Designing a minibinder against a CopG family transcriptional regulator

The target was a bacterial CopG family transcriptional regulator, with this sequence: MELTIDLPDQAFQRLVHLAELTKQPLAELVIQSIAGNLPPAVETAPPEIQGELLTLQTLDTTALRQVAQSQVPPAQQERHLMLLEKNQAGELTSDEQQELEALLLQADQLMLKKAHACALLRWRGQPIRDLSQLAAS

The binder began as: DEEDEEEFESFDLEEGQEYIEKRKKRLLASGKKSDEEIEKFVERAEYLVKSVAEVAFKDGQHEQAPSIIRFLVRKMFKRAIKQ

This is the structural model for those sequences.
């Protein structure tokens, strides 16, 4: 399989310099660079979120950082806690039970989106330094 | 002569999977969720573990990864049990 690309000057010069010093073929070093840093996989994600995860790849770095650092909105968190309390008291209506299930799914999916945004940022060379941000909600 | 360093990366992923299985068993025993719902929670948790482990190991944060992974998985399953 052949692909013709223009490498950024800095990357090209670094790879060429290493190839000269080590007497390795430039193409082998390019292949190693690509194989060592593939984009994060989406195909093993739950099918219902794969489209959203793919959309994250299209965001610029600033937007990705916003996703990685995002939290459930305070009003949504308050509603979620209220419904959990009603559930413990056995007071949920059928509509409220459906709402509670949706809030749970949305919270879980946000965790997956945040983790994927972190993976994309790392893949782009601009990682989030403090992964404990994933635990903040 | 132990292969702790290679098993350290594999151990983090295995520990994450083992923790998910532990939480899955508790969720099954609770009787609060159907088998289908539990499998969906497991599917999400497994992807989360893989994503965080990949970032943490490639970013050199091996010591924090087990704690973060366990916290996030526990948070997911804790919310499921409360429903």

All the structures and binding effects described here came from prediction rather than measurement.

The first variant carried F57K, in the binder's second helix, and predicted binding was essentially unchanged. Neither the phenylalanine nor the lysine made steady contact with the target, which probably explains the indifference. The starting design remained the parent.

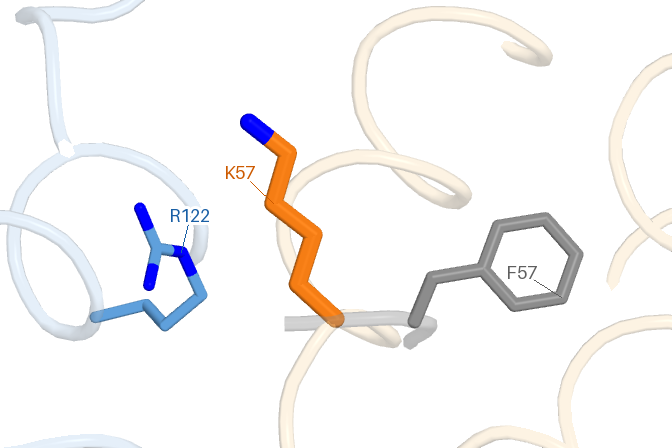
F57K near target Arg122, with the old side chain in gray, the new one in orange and target residues in blue. Here and below, any dashes link polar atoms that lie close in one sampled model; the text counts only contacts that most of the models share.

R44S, in the same helix, was predicted to impair binding. Binder Arg44 had formed a salt bridge with target Asp108 while lying against Leu105 and Leu112. The serine variant could not be placed reliably, plausibly because serine offers neither the charge nor the reach.

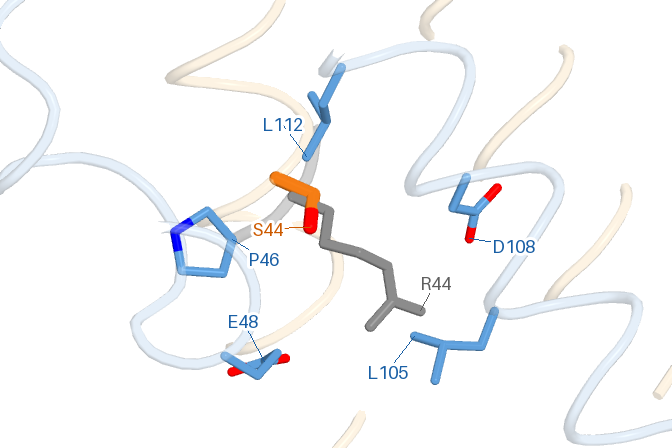
R44S with target Leu105, Asp108 and Leu112.

One turn along, L48M came out behind in the prediction. Binder Leu48 had rested against target Met111 and Leu112, and with methionine no dependable binding arrangement emerged. Both side chains are hydrophobic, so leucine's particular shape may have mattered.

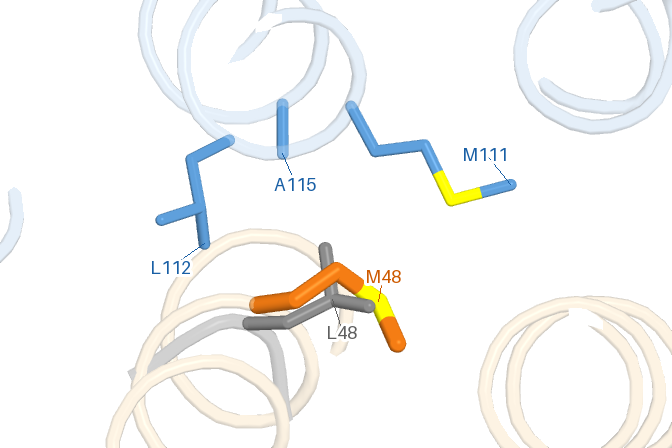
L48M with target Met111, Leu112 and Ala115.

E43Y, also in the second helix, left predicted binding about the same. Binder Glu43 had touched target Pro46, close to the like charge of Glu48. Tyrosine removed that pairing, lay against target Ala45 and Pro46, and hydrogen bonded to the Thr44 backbone. These contacts brought no clear advantage, and the parent stayed.

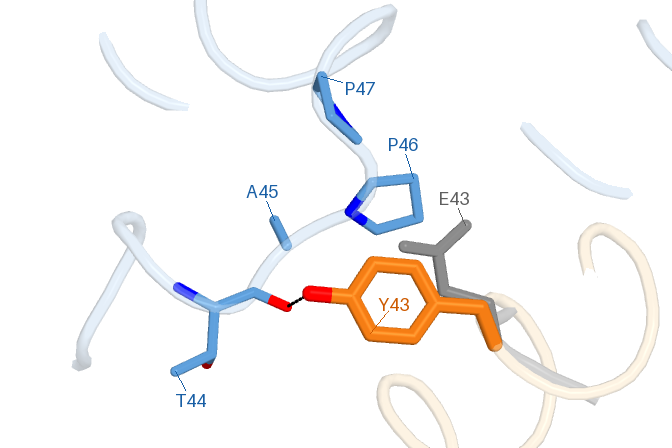
E43Y with target Thr44, Ala45 and Pro46.

With R44L, predicted binding was far weaker, and the complex became uncertain. Leucine might have suited target Leu105 and Leu112, but it cannot replace arginine's salt bridge to Asp108. Taken with the serine result, this suggested a need for a long, positive side chain.

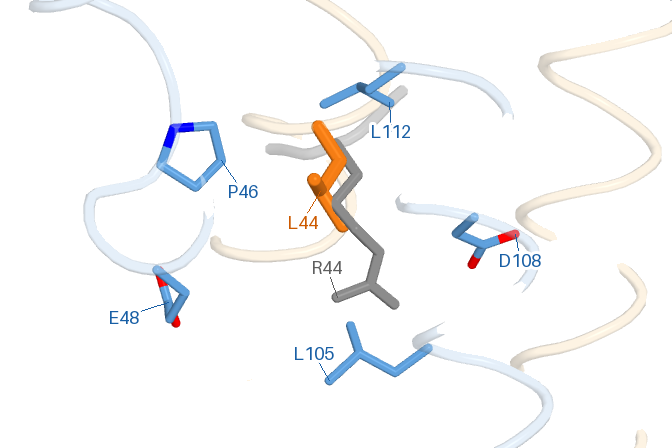
R44L with target Leu105, Asp108 and Leu112.

F41L and K58R, paired in the second helix, came out level with the parent and were not kept. Binder position 41 only grazed target Asp108 either way. Arg58 added hydrogen bonds to the target backbone at Gly36 and Leu38 but, like lysine, sat beside the target's positive Arg122. Binder Asp59 gained a salt bridge to that arginine, while binder Tyr47 lost a hydrogen bond to the target's Ala41 backbone, so gains and losses may have cancelled.

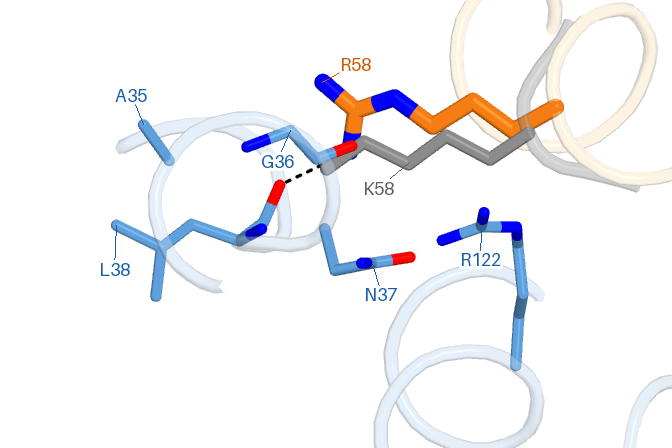
K58R with target Gly36, Asn37, Leu38 and Arg122.

V55W in the second helix and L72Y in the third were together predicted to diminish binding. Binder Val55 had sat against target Cys118, Ala119 and Leu131, and binder Leu72 against Met111, Leu134 and Ala135. The variant found no convincing placement. Aromatic rings may have crowded these hydrophobic sites, though neither substitution could be blamed alone.

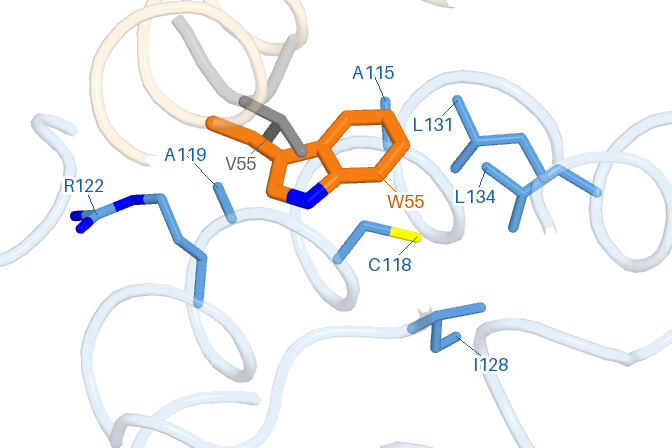
V55W with target Cys118, Ala119 and Leu131.

E43A made no appreciable difference to predicted binding and was set aside. Alanine only brushed target Pro46 and removed the negative charge near Glu48. As with tyrosine, relieving that apparent repulsion seemed to matter little.

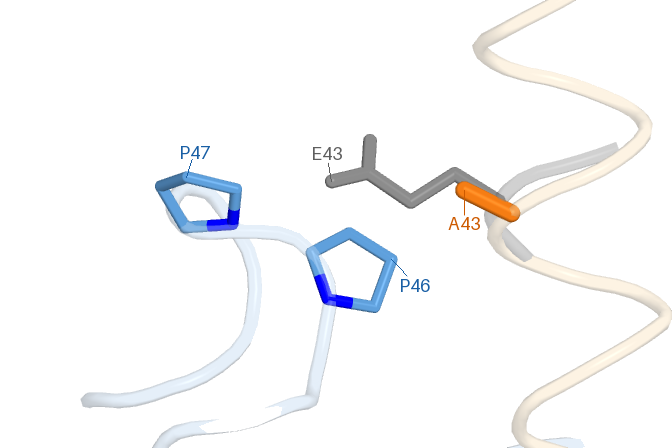
E43A with target Pro46 and Pro47.

V55L was predicted to improve binding. Leucine kept valine's contacts with target Cys118 and Leu131 and met Arg122 in place of Ala119. One extra carbon probably filled this largely hydrophobic site more fully, without the bulk of tryptophan. This variant became the parent.

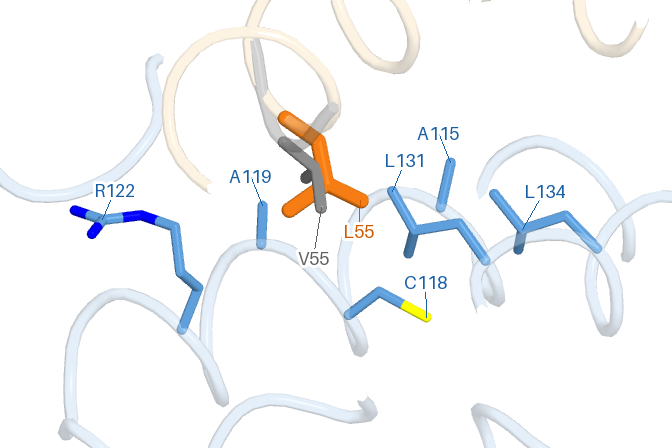
V55L with target Cys118, Ala119, Arg122 and Leu131.

Next door, E54N came out behind the new parent in the prediction. Binder Glu54 had made no lasting contact, whereas asparagine touched target Pro40 and hydrogen bonded to Arg122 and the Leu38 backbone. Meanwhile binder Tyr47 also engaged Pro40, giving up target Ala41 and Leu112. That rearrangement, or the loss of a negative charge near Arg122, may have outweighed the new bonds.

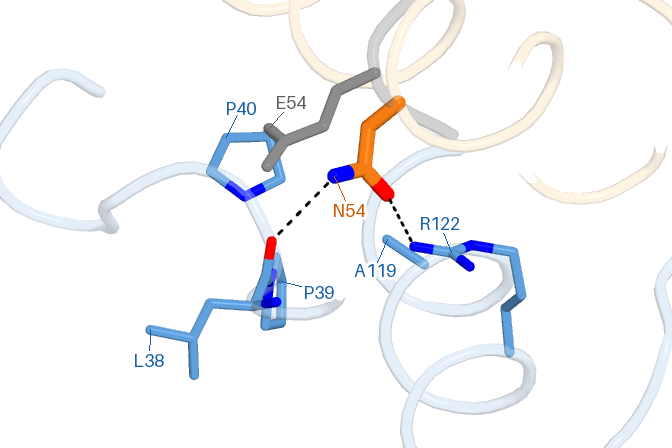
E54N with target Leu38, Pro40 and Arg122.

Q83A, at the binder's C-terminus, was neutral in the prediction and was not adopted. Alanine lost glutamine's contact with target Leu104 but kept Leu100. The hydrogen bond to target Asn87 also survived, as it came from the binder's backbone and presumably needed no particular side chain.

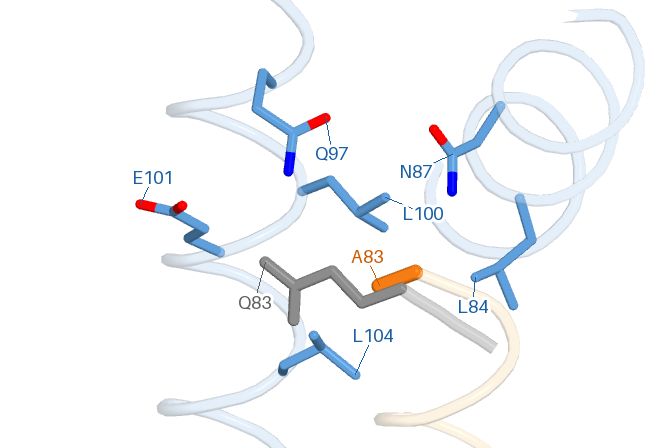
Q83A with target Asn87, Leu100 and Leu104.

K33R, in the loop before the second helix, and K75Q, in the third helix, were jointly predicted to boost binding. Binder Lys33 had made no steady contact, and arginine only skimmed target Glu101 and Leu104. Binder Lys75 had hydrogen bonded to the target's Ser137 backbone, which glutamine let go. Elsewhere, binder Leu72, Arg79 and Ala80 gained contacts with target Ala135, His80 and Leu104 respectively, while the losses included Arg79's salt bridge to Asp108. The contacts gave no clear explanation, and neither substitution could take sole credit. Both entered the parent.

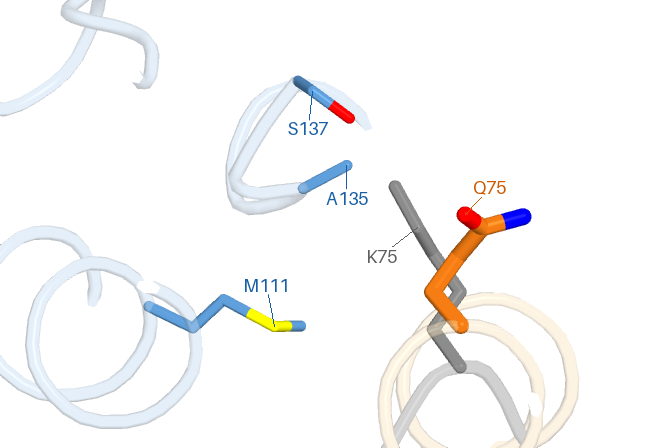
K75Q with target Met111, Ala135 and Ser137.

Predicted binding held steady with Q61L, early in the third helix. Glutamine's hydrogen bond to the target's Arg129 backbone gave way to nonpolar contact with Arg129 and Leu131. It looked like an even trade, and the parent was retained.

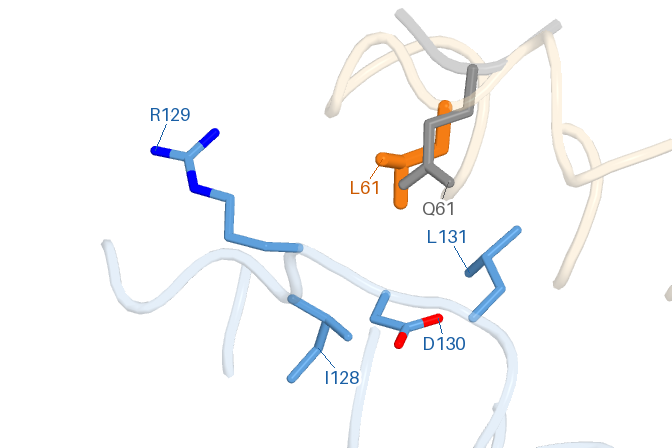
Q61L with target Arg129 and Leu131.

E37F and K58P, both in the second helix, came out far behind in the prediction. Phenylalanine removed a like charge near target Glu101 and lay against Glu101 and Leu104. Proline nearly lost lysine's contact with target Arg122, and nearby binder Asp59 and Gln61 lost their holds on Arg122 and Arg129. Proline may have distorted the helix, but its effect was not isolated.

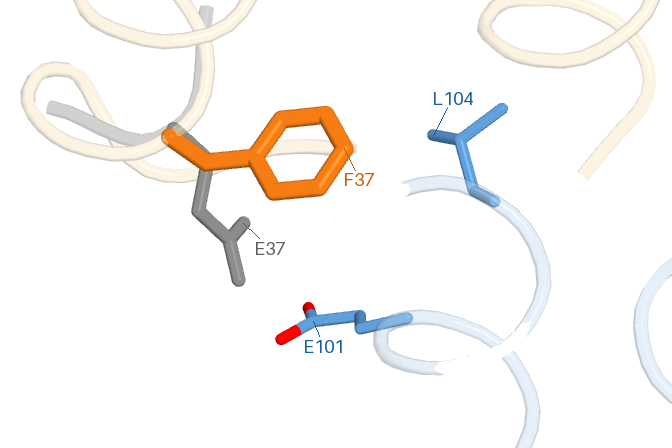
E37F with target Glu101 and Leu104.

A80G, late in the third helix, weakened predicted binding. The methyl group of binder Ala80 had rested on target Leu104, which glycine hardly reached. Glycine's flexibility may also have loosened the end of the helix.

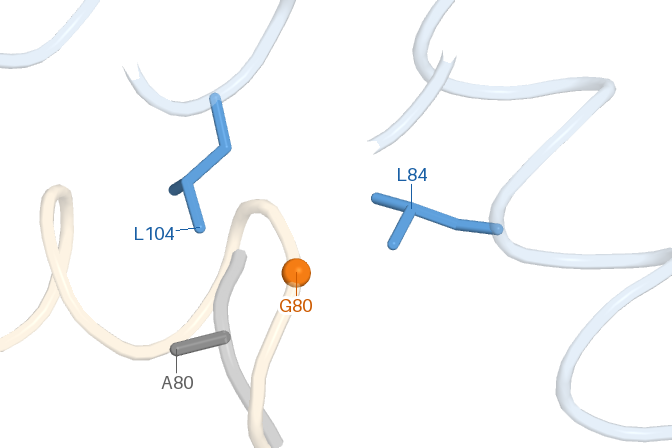
A80G with target Leu84 and Leu104.

M76F with R79P, in that same helix, was predicted to impair binding severely. Binder Met76 had lain against target Asp108 and Met111, while binder Arg79 touched His80 and Ala107 and hydrogen bonded to Ser137. No trustworthy complex emerged for the variant. A helix-breaking proline, a rigid ring replacing flexible methionine, or both could have been responsible.

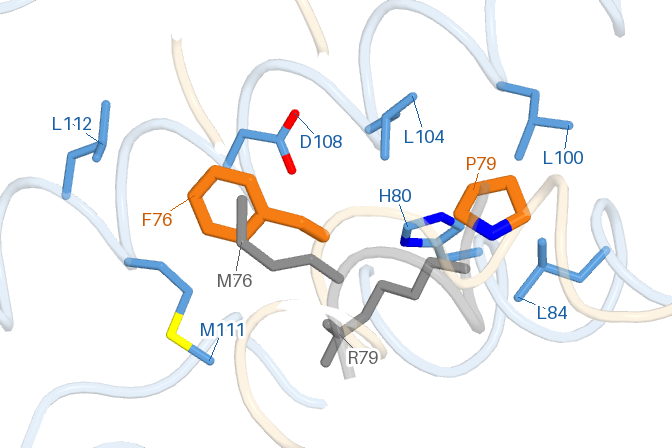
M76F and R79P with target His80, Leu104, Asp108 and Met111.

Back in the second helix, Y47M made predicted binding much weaker. Binder Tyr47 had spanned target Thr44, Ala45, Pro46 and Leu112, and the methionine variant's position on the target was unresolved. A broad ring probably bridged that loop and helix in a way a slender chain could not.

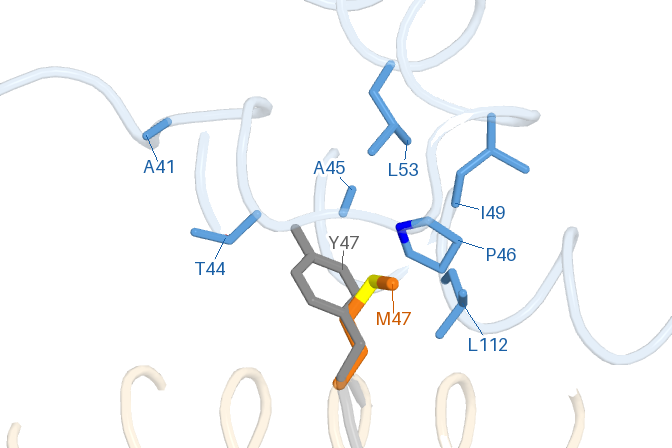
Y47M, laid onto the parent's pose, with target Thr44, Ala45, Pro46 and Leu112.

L48V was predicted to diminish binding sharply. Binder Leu48 had contacted target Leu112 in this parent, and the variant had no reliable placement. Valine is shorter and less suited to helices. Since the longer methionine had also fallen behind, a close fit to leucine seemed the likeliest reading.

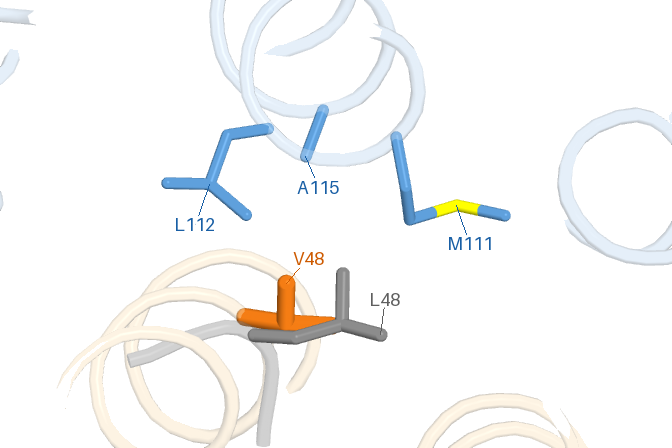
L48V with target Met111, Leu112 and Ala115.

K50I, in the second helix, came out ahead in the prediction and was kept. Lysine had scarcely reached target Thr44, and isoleucine made no persistent contact, so local contacts did not explain the gain. Binder Arg33 and Phe41 newly met target Leu100 and Leu104 respectively, hinting at an indirect effect.

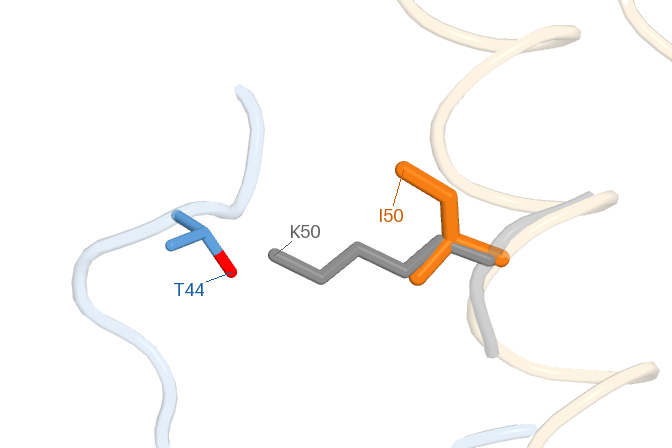
K50I with target Thr44.

The best design thus combined K33R, K50I, V55L and K75Q, and its predicted binding was far stronger than that of the starting design, with a confidently modelled interface. Its sequence was: DEEDEEEFESFDLEEGQEYIEKRKKRLLASGKRSDEEIEKFVERAEYLVISVAELAFKDGQHEQAPSIIRFLVRQMFKRAIKQ

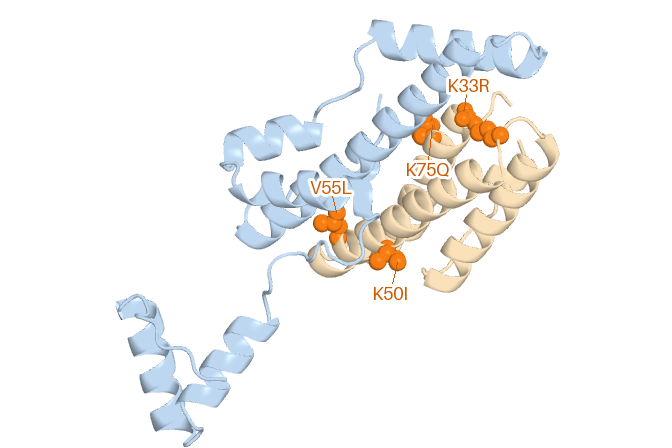
The final complex, with the target in pale blue, the binder in pale orange and the side chains changed from the start as orange spheres.

For this target, the predictions favored a largely hydrophobic face built from the binder's second and third helices. On the second helix, they favored a long, positive Arg44 against target Asp108, an aromatic Tyr47 across Pro46 and Leu112, leucine at 48 against Leu112, and leucine over valine at 55 against Cys118 and Leu131. On the third, alanine did better than glycine at 80, against target Leu104. Binder Leu72 and Met76 covered target Met111, and binder Arg79 reached His80, although these three were only ever changed in paired substitutions.

At the margins, the predictions favored isoleucine at binder position 50 and the pairing of Arg33 with Gln75, and they tolerated the substitutions tried at 43, 57, 61 and 83. They argued against replacing binder Arg44, Tyr47 or Leu48, even with something as similar as methionine for leucine. Less certainly, they argued against prolines within the helices and large aromatic rings at 55 and 72. Extra hydrogen bonds at the edge of the site were not, by themselves, enough to strengthen predicted binding.